User: What is the target?

Expert: It is an IFT80/172/WDR35 TPR domain-containing protein from Leptocylindrus danicus, possibly just one domain of it.

User: The binder is an antibody Fv, numbered sequentially along each chain. Where does it sit?

Target: MLYKKCDPEQAISILLQAKPPLIYRAIKVNIRLHRWEKALELAVKSAKSAKESFICVVLWYRQKFLDAQMKTIAEDDSRNFRTYFEKFPSIDEQHVRLLRENARVQENR

Starting design: VH: EVKLLESGPGLVQPSQTLSLTCTVSGFSLTDHLVSWVRQPPGKGLEWIAAISYVGKKAYNSALKSRLSINRDTSKSQVFLKMNSLQTEDTAIYFCTRLTMDWGIDYWGPGTMVTVSS VL: DIQMTQSPPSLSASLGDKVTITCQASQDIGKAVAWYQQKPGKAPRQLIRYASFLALGTPSRFSGSGSGRDFSFSISNVASEDIASYYCLQNNKLSTFGAGTKLEIK

In silico complex, binder last:
């Protein structure tokens, strides 16, 4: 175990180089650091379909983060983030919960 | 199922303090915002106050000096106090669930408050 | 504070008509607008959110559009169950309702 501070880019690189890649965990690192554009970028690269993609997970976490601060997406958004937000006109909390649990189980084996 | 239910005194006298309670179920106050909206009889909707799931508060600027919003997350309750009531404060008071980008998605049935001597 | 100027205050329509209600914000609010229907004696119900998204269960004859300061809400093929008051709501800074539009069927 390294007792030094871990660089987020190194942690993400290690997760993505795993076999199989630990994509959900890499996305969650960016979410915990509030690095929303990087979290979205990883989710987009891993997307197979809109309904089964981690894009909904990232959008849901960001919505909760903004709600906590009483802010709207328009105040803090990049153009890329708004584009994906507008593709998901209803973020289904139950669907997001299922995606999170399935990813956790698969990545923990 | 998401539910919000208001309770309050019904009839109060001018200059008194209004205390309203909203009890929520089907969601956690640690995950969602709650807000209060009022509607005087025969008139439009007026947003009053909100509390976020981390305890940040916001108030209608015209009413702010008389308002206090609080919560008890363990009891799933949100409280609204309004000081120095006047007859113009007579209204139905609604408890609502708010998402900043989506607006209000769930409403309670409302509780009537009449301010009369 | 952001003001929402809603018009018209009342509207009379025949069955099958298309009607349009507008709201103008006092400043740019992006797309942070929702539209509500309130029938007499009932709590309001959300029909449209984020300017143009249909809320769950909203019939497709309802629509919304706009961005920035100018927003529109339309009902195509007006039906008798559409007798209600309609309100816009902005959520960009705090929350502010428009004054409302009462729809009647002649």
């Amino acid at each position: 175990m390294l007792y030094k501070k871990c660089d987020p880019e190194q942690a993400i690189s290690i997760l993505l180089q795993a076999k199989p890649p630990l994509i959900y965990r890499a996305i969650k690192v960016n979410i915990r650091l509030h690095r929303w554009e990087k979290a979205l970028e990883l989710a987009v690269k891993s997307a197979k379909s809109a309904k089964e993609s981690f894009i909904c997970v990232v959008l849901w976490y960001r919505q909760k983060f903004l709600d906590a601060q009483m802010k709207t997406i328009a105040e803090d958004d990049s153009r890329n983030f708004r584009t994906y937000f507008e593709k998901f006109p209803s973020i289904d909390e139950q669907h997001v919960r299922l995606l999170r649990e399935n990813a956790r189980v698969q990545e923990n084996r | 199922e998401v539910k919000l239910l208001e309770s309050g005194p019904g009839l109060v006298q001018p200059s008194q303090t209004l205390s309203l309670t909203c009890t929520v179920s089907g969601f956690s106050l640690t995950d969602h915002l709650v807000s209060w909206v009022r509607q005087p009889p025969g008139k439009g909707l007026e947003w009053i106050a909100a509390i976020s799931y981390v305890g940040k508060k916001a108030y209608n600027s015209a009413l702010k000096s008389r308002l206090s919003i609080n919560r008890d997350t363990s009891k799933s309750q949100v409280f609204l106090k309004m000081n120095s009531l006047q007859t113009e404060d007579t209204a139905i008071y609604f408890c609502t669930r708010l998402t900043m980008d989506w607006g209000i998605d769930y409403w309670g049935p409302g509780t009537m408050v009449t301010v009369s001597s | 504070d952001i003001q929402m100027t809603q018009s018209p205050p009342s509207l009379s329509a025949s069955l099958g008509d298309k009607v349009t209600i507008t709201c103008q914000a006092s400043q740019d609010i992006g797309k942070a607008v929702a539209w509500y229907q309130q029938k007499p004696g009932k709590a309001p119900r959300q029909l449209i959110r984020y300017a143009s998204f249909l809320a769950l269960g909203t019939p497709s004859r309802f629509s919304g559009s706009g961005s920035g300061r100018d927003f529109s809400f339309s009902i195509s093929n007006v039906a008798s169950e559409d007798i209600a008051s309609y309100y816009c709501l902005q959520n960009n800074k705090l929350s502010t309702f428009g004054a409302g539009t009462k729809l009647e069927i002649k």

Expert: Its VH loops cover the target's helical stretch from Q63 to Q69 and the loop that follows, while VL lies around F85, E86 and P89. Binder residues carry a VH or VL label, and all others are the target's. The structures and binding effects here, however plausible, are computed and not measured. Each variant is compared with the template, the best design up to that point.

User: What does VH Y53L do? The tyrosine, in CDR-H2, lies against K64, D67 and A68 and hydrogen-bonds to the K64 backbone.

Expert: Predicted binding is greatly improved, and this variant becomes the template. Leucine touches the same residues without the hydrogen bond. A compact, nonpolar side chain probably fits this helix face better than a large ring.

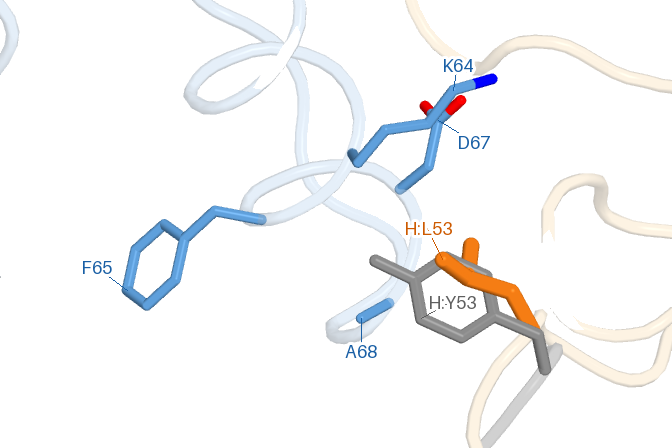
VH Y53L beside K64, F65, D67 and A68, with the old side chain gray, the new one orange and target residues blue. The close-ups each come from a single predicted structure, whose polar contacts are dashed; the description keeps to bonds found in a majority of the models.

User: How about VH S52T with VL F53L? The serine touches A68 and M70 and bonds to the A68 backbone, while the phenylalanine rests on E86 and P89.

Expert: The pair is predicted to be neutral, so the template stays. Threonine keeps both neighbors but loses the hydrogen bond, and leucine reaches only P89. Neither lost contact appears essential.

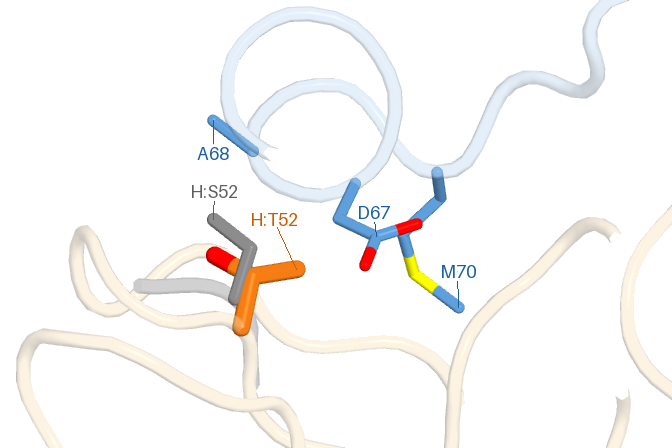
VH S52T with D67, A68 and M70.

User: What about VH L33I with VL R49K? The CDR-H1 leucine meets D67 and M70, and the framework arginine only grazes P89 and S90 in the template.

Expert: This variant ranks higher, and both swaps enter the template. Isoleucine touches only D67, while lysine hydrogen-bonds to S90 and the P89 backbone. Nearby, VH W102 shifts, bonding to Q63 and meeting P89. The lysine may suit that loop better, though this pair alone cannot assign the credit.

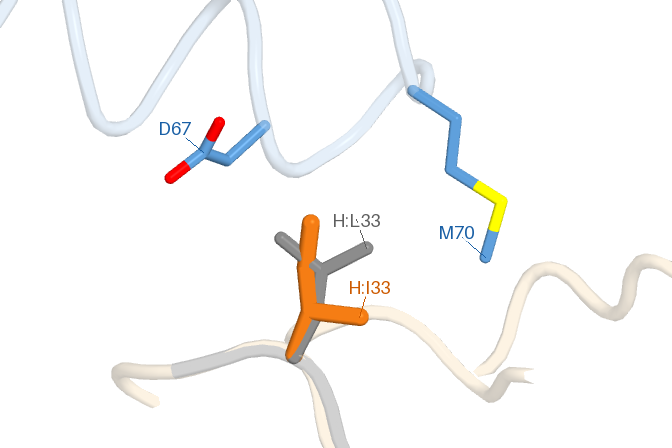
VH L33I with D67 and M70.

User: VH W102, in CDR-H3, now bonds to Q63 and lies against F85 and P89. How does VH W102F fare?

Expert: It comes out behind in the prediction and is dropped. Phenylalanine touches all these residues but has no ring NH to donate a hydrogen bond. That loss, or the smaller ring surface, likely explains the result.

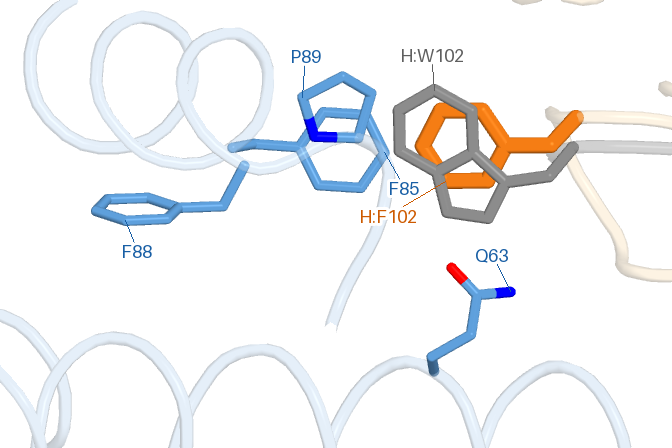
VH W102F with Q63, F85, F88 and P89.

User: And VH L53V with VH L98Y? The first leucine covers K64, D67 and A68, and the second just brushes D67.

Expert: Together they are predicted to be deleterious, and neither is kept. Valine no longer reaches K64, and tyrosine finds no stable target contact. Valine may be too short, but added bulk in CDR-H3 could also be responsible.

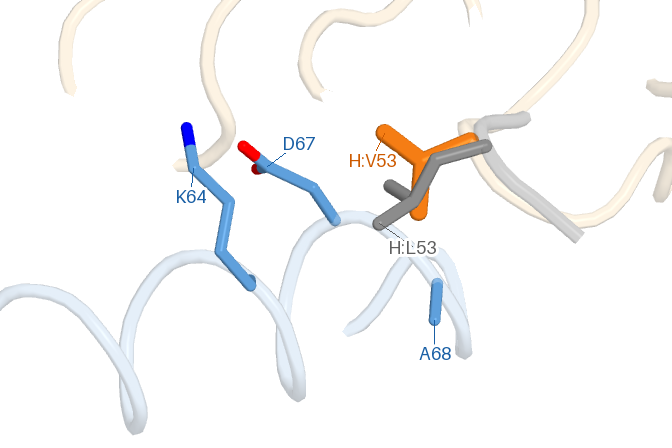
VH L53V with K64, D67 and A68.

User: What happens with VH A58S and VH D101L? The alanine touches M70. The aspartate sits against T72, I73 and F85 and bonds to the I73 backbone.

Expert: Predicted binding is essentially unchanged, as is the template. Serine still meets M70, while leucine keeps T72 and F85 but loses I73. Nonpolar contact may make up for the missing hydrogen bond.

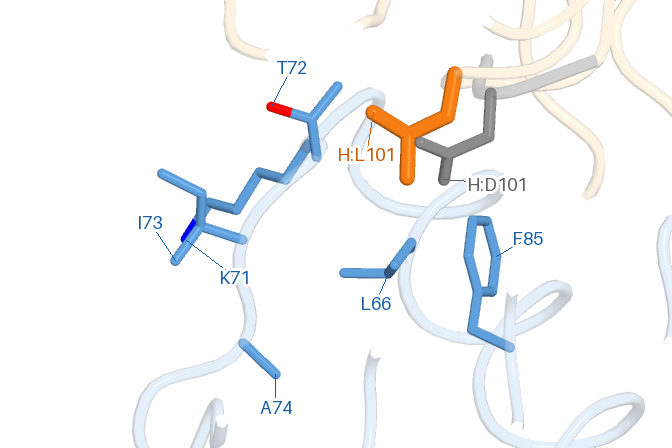
VH D101L with L66, K71, T72, I73, A74 and F85.

User: What does the reversal VH I33L show? The isoleucine touches only D67.

Expert: It ranks about level, so isoleucine stays. Leucine regains M70 to no evident benefit. Since the two residues seem interchangeable, the earlier paired gain probably comes from VL R49K.

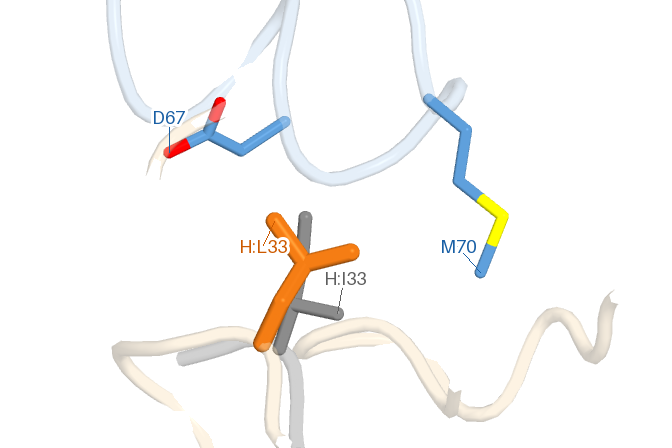
VH I33L with D67 and M70.

User: How does VH L53F do alongside VL G30R? The leucine lies on K64, D67 and A68, and the glycine has only marginal contact with A74.

Expert: The variant ranks lower and is set aside. Phenylalanine keeps the leucine's partners, while arginine rests on A74 but brings its positive charge near R82. A poorly fitting ring, charge repulsion or both could account for the decline.

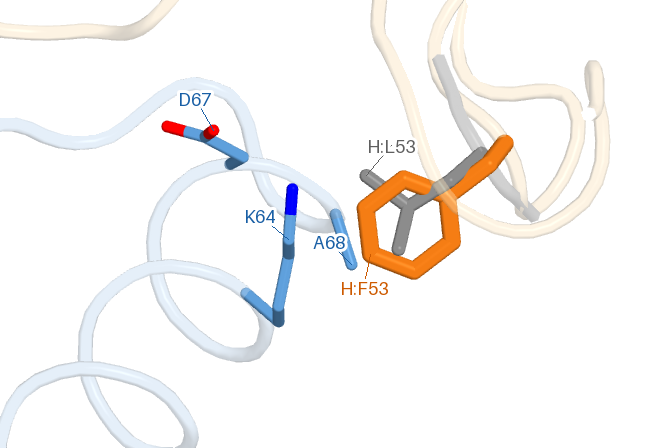
VH L53F with K64, D67 and A68.

User: VL A32 touches T72, and VL N92 hydrogen-bonds to it. What about VL A32N with VL N92K?

Expert: The prediction is a near tie, and the template stands. The new asparagine still touches T72, and lysine supplies a hydrogen bond to it. This part of the interface seems to accommodate larger polar side chains.

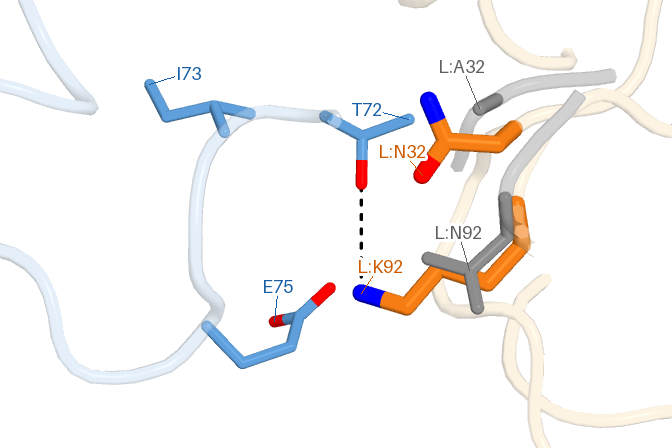
VL N92K and VL A32N with T72, I73 and E75.

User: VH A50 hardly reaches M70. What is the effect of VH A50I?

Expert: It is predicted to be neutral and is not carried forward. Isoleucine does settle against M70, but VH K56 shifts its packing from Q69 to M70, and VL A32 loses T72. The gains and losses may cancel.

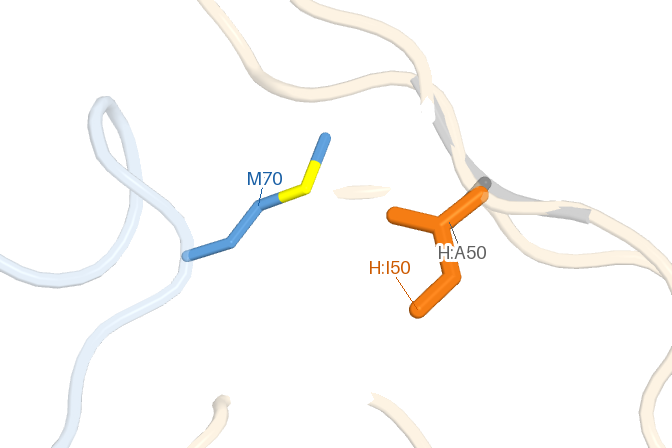
VH A50I with M70.

User: What of VH S52R with VL Y50R? The serine bonds to the A68 backbone and touches A68 and M70. The tyrosine lies across I73, F85 and E86.

Expert: Predicted binding is sharply reduced, so both are discarded. VH R52 keeps the backbone bond, but VH V54 loses A68 and VH K56 loses its bond to Q69. VL R50 forms a salt bridge with E86 and still touches F85, but gives up I73. Crowding in CDR-H2 and loss of the aromatic ring are both plausible causes.

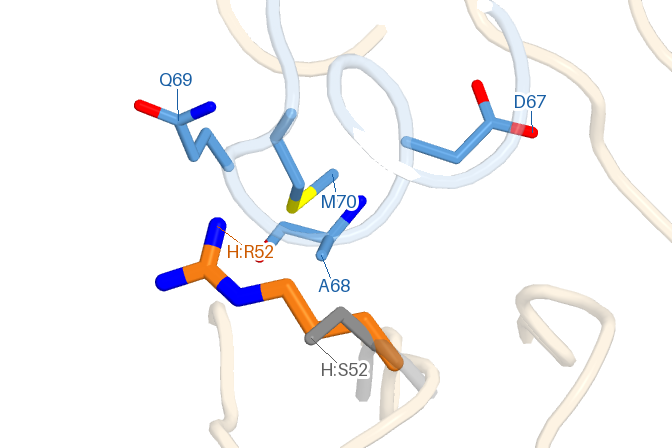
VH S52R with D67, A68, Q69 and M70.

User: And VH L53R with VL A32G? The leucine contacts K64, D67 and A68, and the alanine contacts T72.

Expert: This pair falls behind in the prediction, leaving the template in place. Arginine keeps the leucine's contacts and bonds to the K64 backbone, as the original tyrosine does, while glycine loses T72. That backbone bond again seems no substitute for leucine's fit, although the glycine may contribute to the drop.

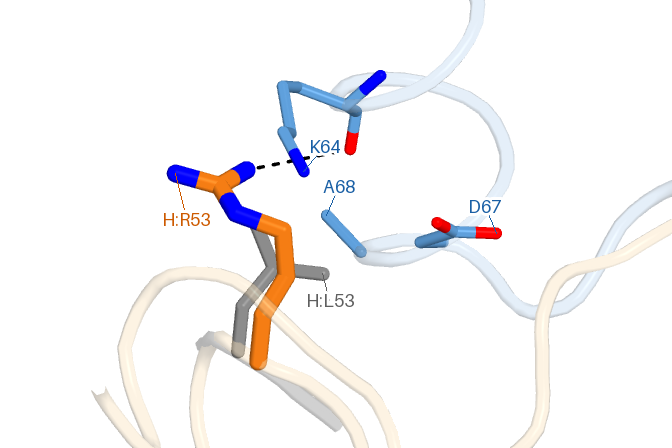
VH L53R with K64, D67 and A68.

User: How does VH D101S compare? The aspartate touches T72, I73 and F85, with a bond to the I73 backbone.

Expert: It ranks about the same, and aspartate is retained. Serine preserves the bond and the F85 contact, while VH M100 picks up T72. With leucine also tolerated, this position apparently needs no negative charge.

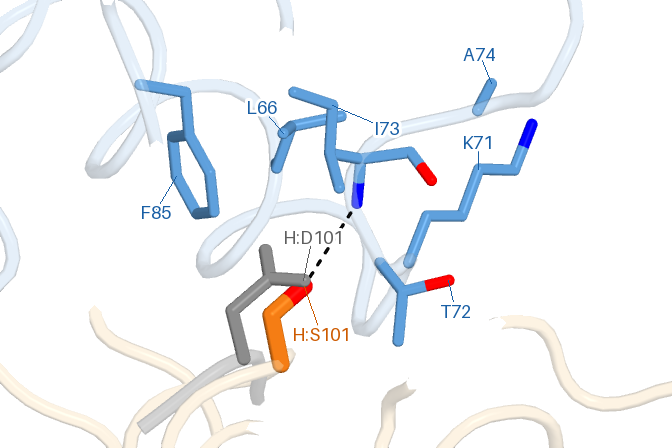
VH D101S with L66, K71, T72, I73, A74 and F85.

User: What about VL N92G, at the CDR-L3 asparagine that bonds to T72?

Expert: Predicted binding holds steady, and so does the template. Glycine scarcely contacts T72, while VL Y50 gains a hydrogen bond to E86. The T72 bond is probably either minor or compensated.

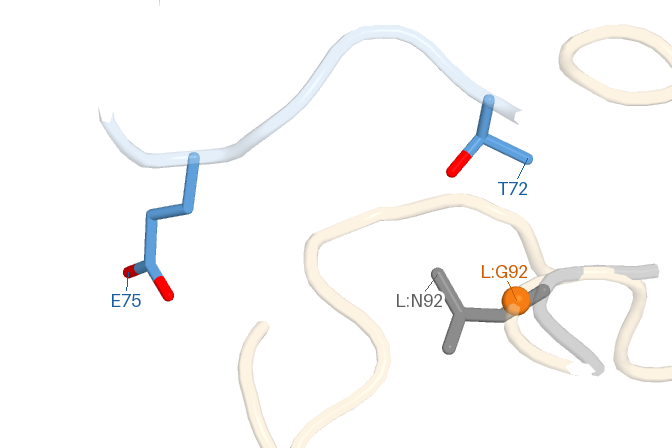
VL N92G with T72 and E75.

User: What happens with VH S52L and VL K49A? The serine sits at A68 and M70, bonding to the A68 backbone. The lysine bonds to S90 and the P89 backbone.

Expert: The variant ranks far lower and is not kept. It yields no reliable binding pose, so new contacts cannot be described. Leucine may crowd the helix end, and alanine cannot make the lysine's bonds, but their effects cannot be separated.

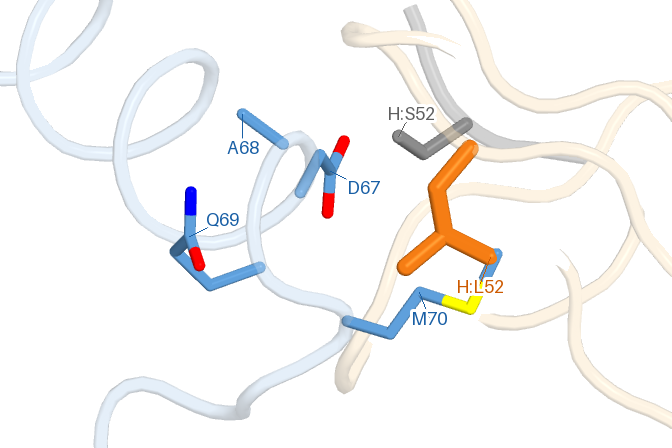
VH S52L, with the variant laid onto the template's pose, beside D67, A68, Q69 and M70.

User: And VH K57T? The lysine only skims M70.

Expert: The swap is predicted to be neutral and is left out. Threonine is just as peripheral to M70, so this side chain likely contributes little.

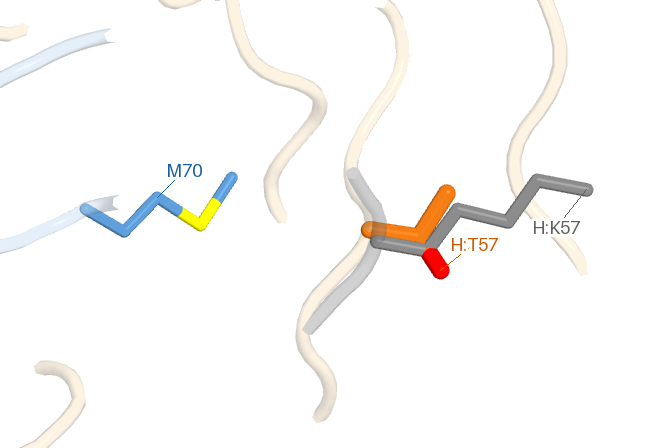
VH K57T with M70.

User: Which design is best overall?

Expert: The template carrying VH Y53L, VH L33I and VL R49K. It comes out far ahead of the start in the prediction, with a confidently modelled interface.

Final design: VH: EVKLLESGPGLVQPSQTLSLTCTVSGFSLTDHIVSWVRQPPGKGLEWIAAISLVGKKAYNSALKSRLSINRDTSKSQVFLKMNSLQTEDTAIYFCTRLTMDWGIDYWGPGTMVTVSS VL: DIQMTQSPPSLSASLGDKVTITCQASQDIGKAVAWYQQKPGKAPRQLIKYASFLALGTPSRFSGSGSGRDFSFSISNVASEDIASYYCLQNNKLSTFGAGTKLEIK

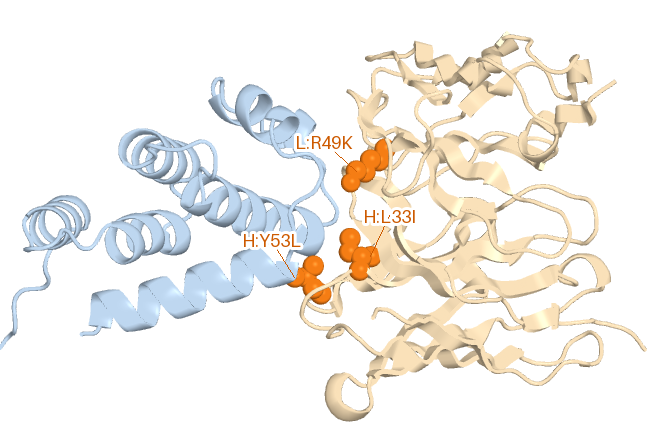
The whole final complex, with the target pale blue, the binder pale orange and side chains that differ from the start as orange spheres.

User: So what does this target want from a binder?

Expert: The predictions favor a medium-sized aliphatic side chain against K64, D67 and A68, supplied by VH L53. They also favor tryptophan at VH 102, bridging Q63, F85 and P89, and probably lysine at VL 49, bonding to P89 and S90.

Evidence from paired swaps suggests a small residue at VH 52 and keeping VL Y50 across I73, F85 and E86. VH M100 against D67, M70 and K71, and the salt bridge from VL K31 to E86, also belong to the modelled interface, though neither is varied. VH 33, 50, 57, 58 and 101 and VL 53 and 92 tolerate the swaps tried.

The predictions argue against tyrosine at VH 53 and phenylalanine at VH 102. Less certainly, they disfavor valine, phenylalanine or arginine at VH 53, bulk at VH 52 and positive charge near R82. An extra hydrogen bond or salt bridge does not by itself improve predicted binding here, and fit appears to matter more.